Fitting a helical minibinder to CbiO

The binder covers a surface of helices, strands and loops where exposed hydrophobic side chains mingle with charged groups. This surface belongs to the cobalt import ATP-binding protein CbiO from the Asgard group.

Target sequence: MDNVSLKIEQNSIYALIGNNGSGKTTLLRLLVGLLKPDSGSIKIFGEKQNRKKEDLWRIRQRIGFLFQNPDDQLFAPAVGEDVSFGARNLKLPEEEVKKRVDWALKSVDLIDYRNKSPFNLSWGQKKRACLAGLLVLKPDLLILDEPFANLDFKSIKNHLEIIEALRKENEMTILFTTHNLFFVEEWADKMLVLANGGAIFEGIPKDGLASEKVEDLIGSYNKIRELIRKNRV

Starting binder, 81 residues: MSLAERIIEKILRIDPELSFFFQDRLNVIDDAFSAEESQKKVVKEVLEIIAEKLRVLAKKNGDDPELIELAKEVEEVAKKV

Modelled complex:
Amino acid sequence: MDNVSLKIEQNSIYALIGNNGSGKTTLLRLLVGLLKPDSGSIKIFGEKQNRKKEDLWRIRQRIGFLFQNPDDQLFAPAVGEDVSFGARNLKLPEEEVKKRVDWALKSVDLIDYRNKSPFNLSWGQKKRACLAGLLVLKPDLLILDEPFANLDFKSIKNHLEIIEALRKENEMTILFTTHNLFFVEEWADKMLVLANGGAIFEGIPKDGLASEKVEDLIGSYNKIRELIRKNRV
Amino acid sequence: MSLAERIIEKILRIDPELSFFFQDRLNVIDDAFSAEESQKKVVKEVLEIIAEKLRVLAKKNGDDPELIELAKEVEEVAKKV
């Protein structure tokens, strides 16, 4: 395991890049202690992650993870019941559970779907239901797996508006995976490229997209753009 | 180890990202027999969905016999609710 130091800071948007999902799998394994850096450390909000199992469980409760396929994340016969799992697990009073569920459903524009089966929702509605289920825990970090894949621009705009409102209101950090480098360049504050159990790049997208090390792993966004521009002038 | 803990540890070895989502739902298993009467139908349906998801995961992993057995154990809890 190569020397690894990785810091995820509050109130930032991170793009996570890796081949065939290796970046997100590597990050999850580091977070849960299945993979250790040889030297250096993993810090989330100032806390080192090379801790005992009990500390890792506490940290994972602060992290919301949205799957690319929402069907894997939906477990209940009604949307409101599915959204309530996290709040009920915190042993909150029933009145507080109801308030958090209402707030979460309103935040993702699904309040009118409370009693509907989540399995009969559209793809975009399913993703929003899953997001509401994460929000009831009031997480500090949202990990979004391909949040814009297979969406038209109207749907992308809607998802961005919801995510940005939530980030601003709750001071959440966003970490998203994508193969679309437009979102890396235009939306992320930081770019993380993970491979082989460690970070091979951490920095601003401009530097990462120009890095030869990153280009060797994922291809050259900038060279493709320049090739297109050169041939269209 | 509880049934929920055995499930989460197995999923963690196969697909760590799935473990995040099962973790919040697996308390339904441990709390199934403490559910209020008004919630028993929903609890039973959630347990059946958990078991189905475990069987799908087993199929994706070469009909993993441990996942199949865990699914059967969840189904037995659902029958008793």

Every structure here, and every gain, loss or tie in binding, is computed rather than measured. Each round alters the current lead, and its replacements are kept only if they improve on it.

Does F20Y hurt the binder's predicted binding? No, it helps, and the variant becomes the current lead. In binder helix 2, F20 lies against target L28, V32, R60, I63 and F65. Tyrosine keeps much of that packing, trades L28 for F67 and hydrogen-bonds to the I63 backbone. The gain plausibly comes from keeping the ring while giving its new hydroxyl a partner.

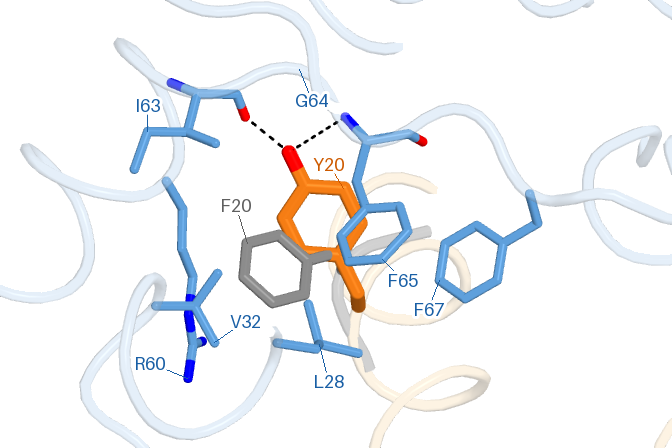
F20Y near target V32, R60, I63 and F65, with the old side chain gray, the new one orange and target residues blue. In every panel, a dashed line is a polar contact in that particular model; the description keeps to bonds found in a majority of the models.

Is the target expected to be bound less tightly after L12F/K53I? Yes, far less tightly. L12 in binder helix 1 only grazes target L34, while K53 in helix 3 hydrogen-bonds to the backbone of target D71 and L74 and rests on F75. The variant cannot be placed reliably on the target. Losing those bonds could be why, but neither replacement is isolated.

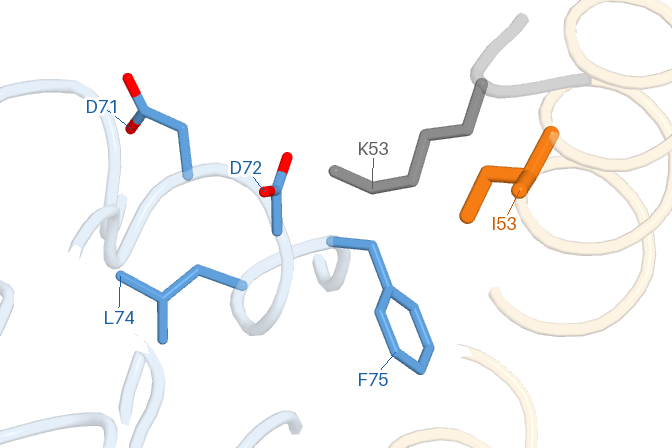
K53I beside target D71, L74 and F75.

Would the modelled binder bind better or worse after F22A? Worse, apparently. F22 in helix 2 meets target F75, whereas alanine makes no lasting contact, and binder V28 also leaves target F85. A methyl group is probably too small to stand in for the ring.

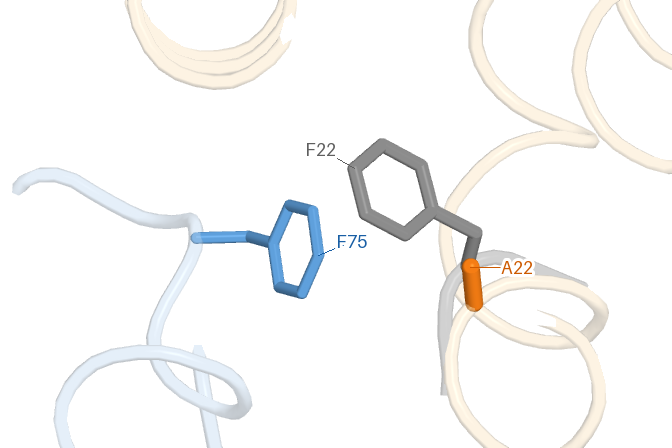
F22A beside target F75.

How does P16V/Q39K rate in the prediction: helps, hurts, or neutral? It hurts badly. In helix 2, V16 extends proline's contact with target R29 to L28, V32 and L34. In helix 3, a marginal glutamine becomes a lysine close to the positive target R88. Binder E17 and F21 lose target F67, and binder F22 loses F75. Charge repulsion or a shifted helix might each contribute.

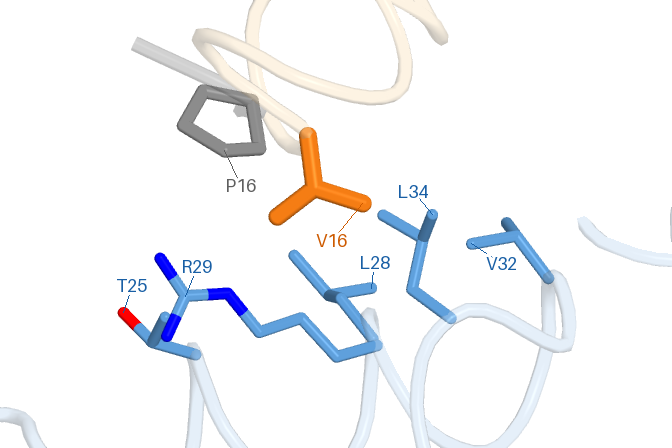
P16V near target L28, R29, V32 and L34.

How would E17K change the computed interaction with the target? It would weaken it. Both side chains reach from helix 2 to target F67, so the contacts do not explain the loss, though the reversed charge may suit the surroundings poorly.

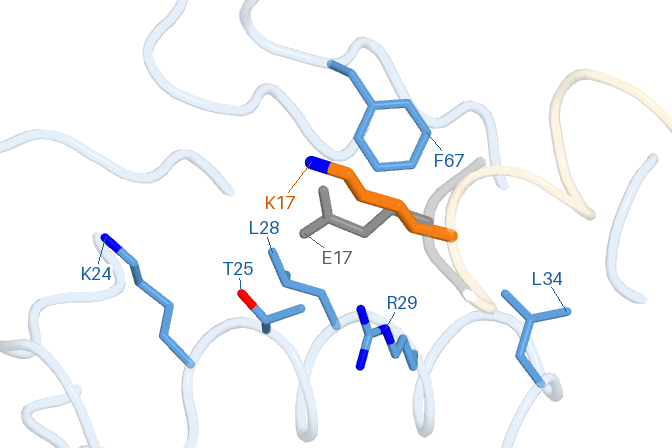
E17K near target K24, L28 and F67.

Which tag fits the R25K variant's predicted binding: better, worse or tie? Worse. R25 in helix 2 hydrogen-bonds to the target's Q73 backbone and forms a salt bridge with D82. Lysine keeps the packing against target F75 and F85 but makes neither polar link, which may be the cost in this particular lead.

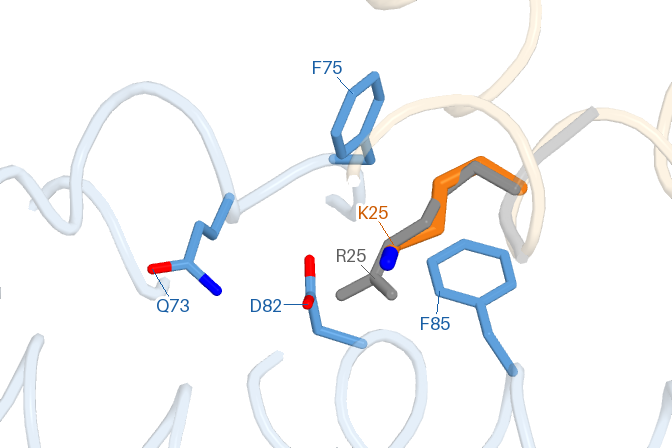
R25K among target Q73, F75, D82 and F85.

Does I49K hurt binding in the model? No, it is essentially unchanged, so isoleucine stays. I49 in helix 3 touches target F75, A76 and F119, and lysine gives up only A76. Its long hydrocarbon stem may substitute for the isoleucine.

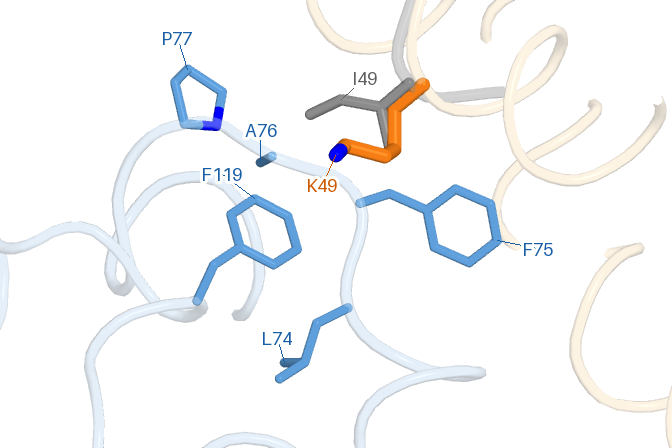
I49K near target F75, A76 and F119.

Will the target be bound less tightly after L18D? Yes, far less tightly, by prediction. L18 in helix 2 lies against target D72, and with aspartate the model finds no dependable binding arrangement. Placing one carboxylate beside another probably causes repulsion as well as sacrificing packing.

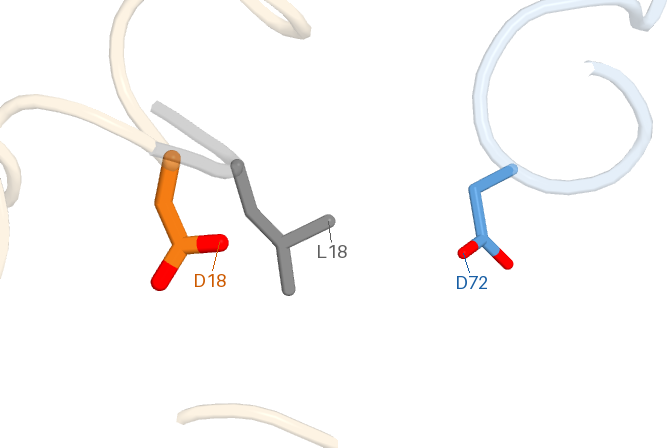
L18D beside target D72.

Would the binder be expected to bind better or worse after F21I? Better, and the replacement joins the current lead. Both residues project from helix 2 onto target F67, D72, Q73 and F75. Elsewhere, binder I49 gains target P77, while binder R25 loses its salt bridge to D82 and V28 its contact with F85. The smaller, branched side chain may fit more comfortably, but the contacts give no clear reason.

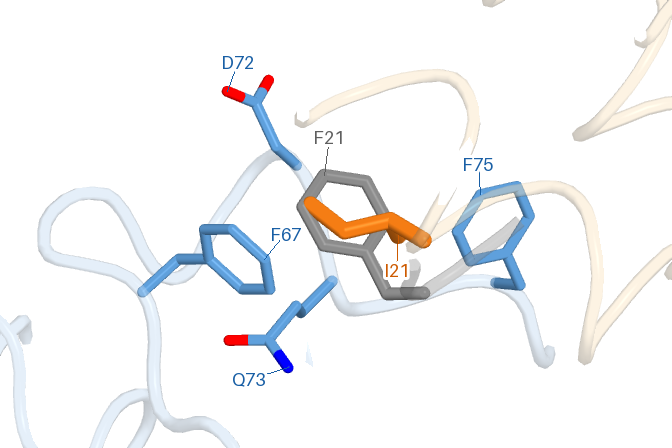
F21I among target F67, D72, Q73 and F75.

Is R25K/V46I predicted to help, hurt, or be neutral? It helps, and both replacements carry forward. Binder K25 loses the hydrogen bond to target Q73 but keeps F75 and F85, while the larger I46 in helix 3 meets A76 and F85 as valine does. Binder E17 and Y20 also gain target L28. Lysine may cost less now that the D82 salt bridge is already gone, and isoleucine may fill space better, but neither is tested alone in this lead.

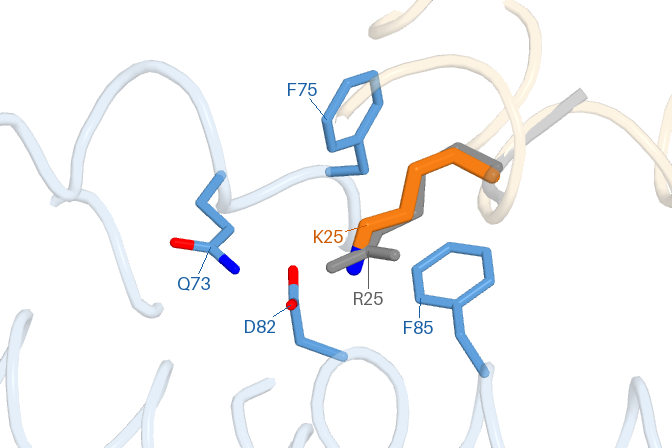
R25K with target Q73, F75, D82 and F85.

How would V28Y change the modelled interaction? It would weaken it. V28 in helix 2 now has no persistent target contact. Tyrosine reaches target F85, but binder L18 loses target D72. The bulky ring may gain its contact by disturbing how the helix sits.

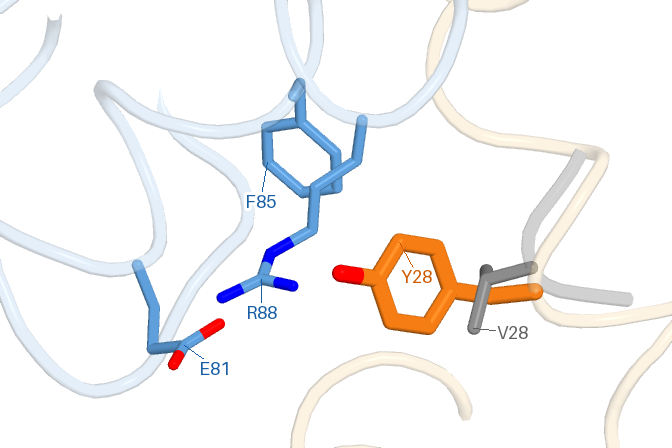
V28Y near target E81, F85 and R88.

Is the computed verdict on F22Y better, worse or a tie? A tie, so phenylalanine remains. Either ring rests against target F75. Together with the alanine result, this suggests that the ring matters and the hydroxyl adds little.

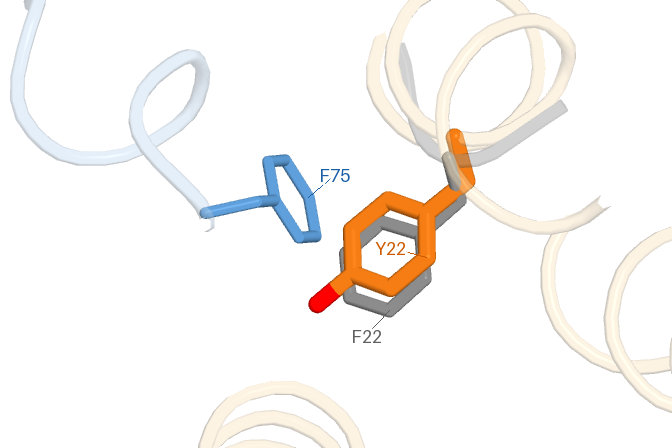
F22Y beside target F75.

Does I50Q hurt predicted binding? Yes, it does. Both side chains reach target F75 from helix 3, but a polar amide is probably a poorer neighbour for that ring than isoleucine's hydrocarbon.

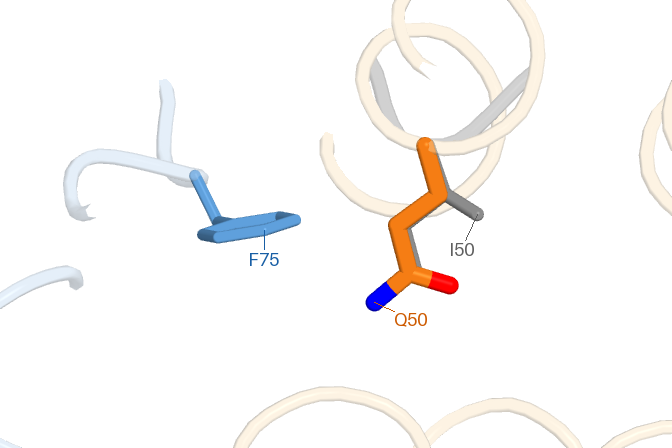
I50Q beside target F75.

Will the modelled target be held less tightly after K53E? Yes, much less tightly. Glutamate loses lysine's hydrogen bonds to target D71 and L74 and its packing on F75. Binder K25 gains a salt bridge to target D82, evidently without compensating. Backbone carbonyls need a hydrogen-bond donor, which likely explains why a carboxylate cannot serve.

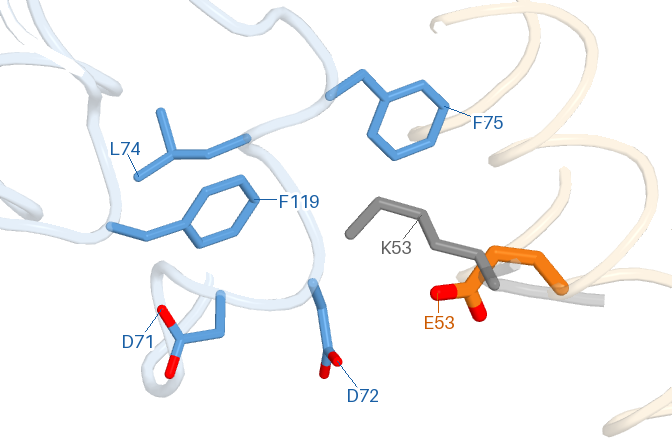
K53E near target D71, D72, L74 and F75.

Would predicted binding be better or worse after K25N/Q39F? Far worse. The shorter N25 keeps target F75 but loses F85, while F39 turns a glancing contact with target R88 into packing. Binder N27 also loses its hydrogen bond to target N89. Reduced reach at position 25 may matter, although the replacements cannot be judged separately.

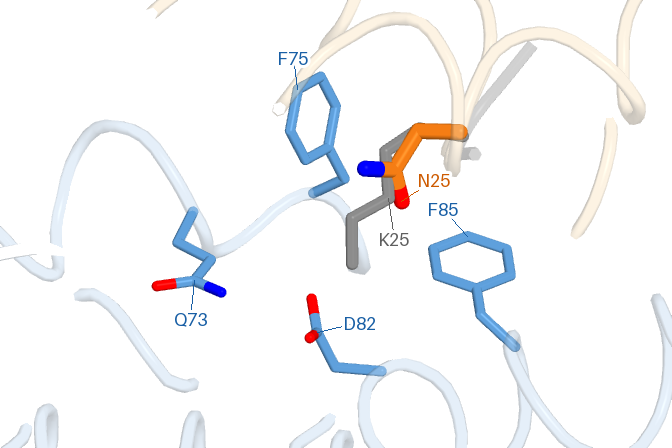
K25N near target F75, D82 and F85.

How does P16L/E17I rate in the model: helps, hurts, or neutral? It hurts. L16 settles against target R29 and L34, which proline only brushes. I17 keeps target F67 and removes a negative charge near D145, but loses glutamate's contact with L28 and salt bridge to K24. That lost charge pair may outweigh the gains, though leucine could also be responsible.

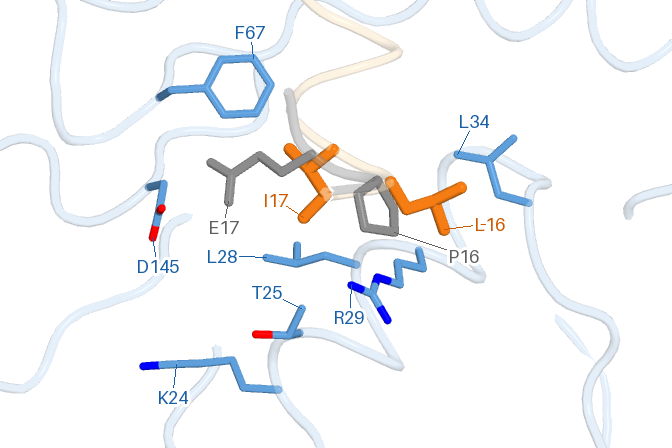
P16L/E17I near target K24, R29, L34 and F67.

How would K53F change the predicted interaction? It would weaken it greatly, leaving no trustworthy placement on the target. Phenylalanine might seem a natural partner for target F75, but it cannot donate lysine's hydrogen bonds to D71 and L74. Isoleucine and glutamate share that limitation, making it a likely common cause.

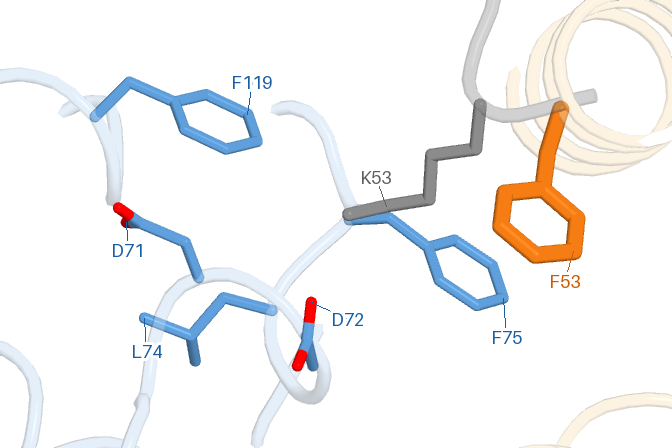
K53F near target D71, L74 and F75.

The best design overall carries F20Y/F21I/R25K/V46I. It is predicted to bind far better than the start, with a confidently modelled interface.

Final sequence: MSLAERIIEKILRIDPELSYIFQDKLNVIDDAFSAEESQKKVVKEILEIIAEKLRVLAKKNGDDPELIELAKEVEEVAKKV

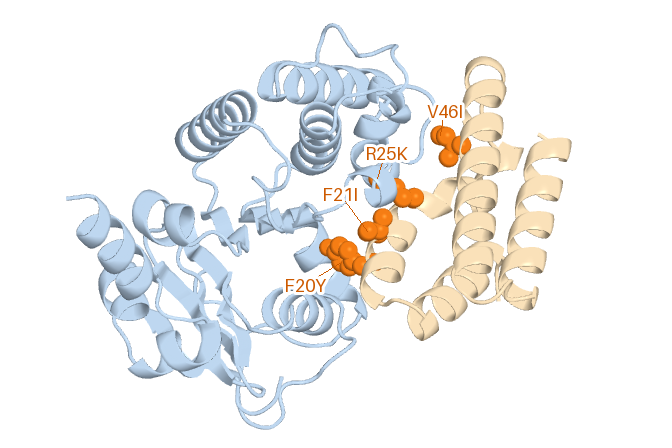
The final complex, with the target pale blue, the binder pale orange and side chains that differ from the start as orange spheres.

The predictions favor a binder whose helices 2 and 3 cover the target's exposed phenylalanines. Binder position 20 prefers tyrosine to phenylalanine beside target F65 and F67, although its hydrogen bond to I63 does not persist in the final model. Position 21 prefers isoleucine. Around target F75, the binder does best with an aromatic ring at 22 and a hydrophobic residue at 50, while 49 tolerates lysine. Binder K25 and I46 work as a pair against target F85 when I21 is present.

The predictions also favor keeping lysine at binder position 53 to bond with the target backbone, leucine at 18 beside target D72, and glutamate at 17 near target K24. They argue against acidic residues at 18 or 53, a bulky ring at 28, and replacements that win contacts at the rim while loosening those in the centre.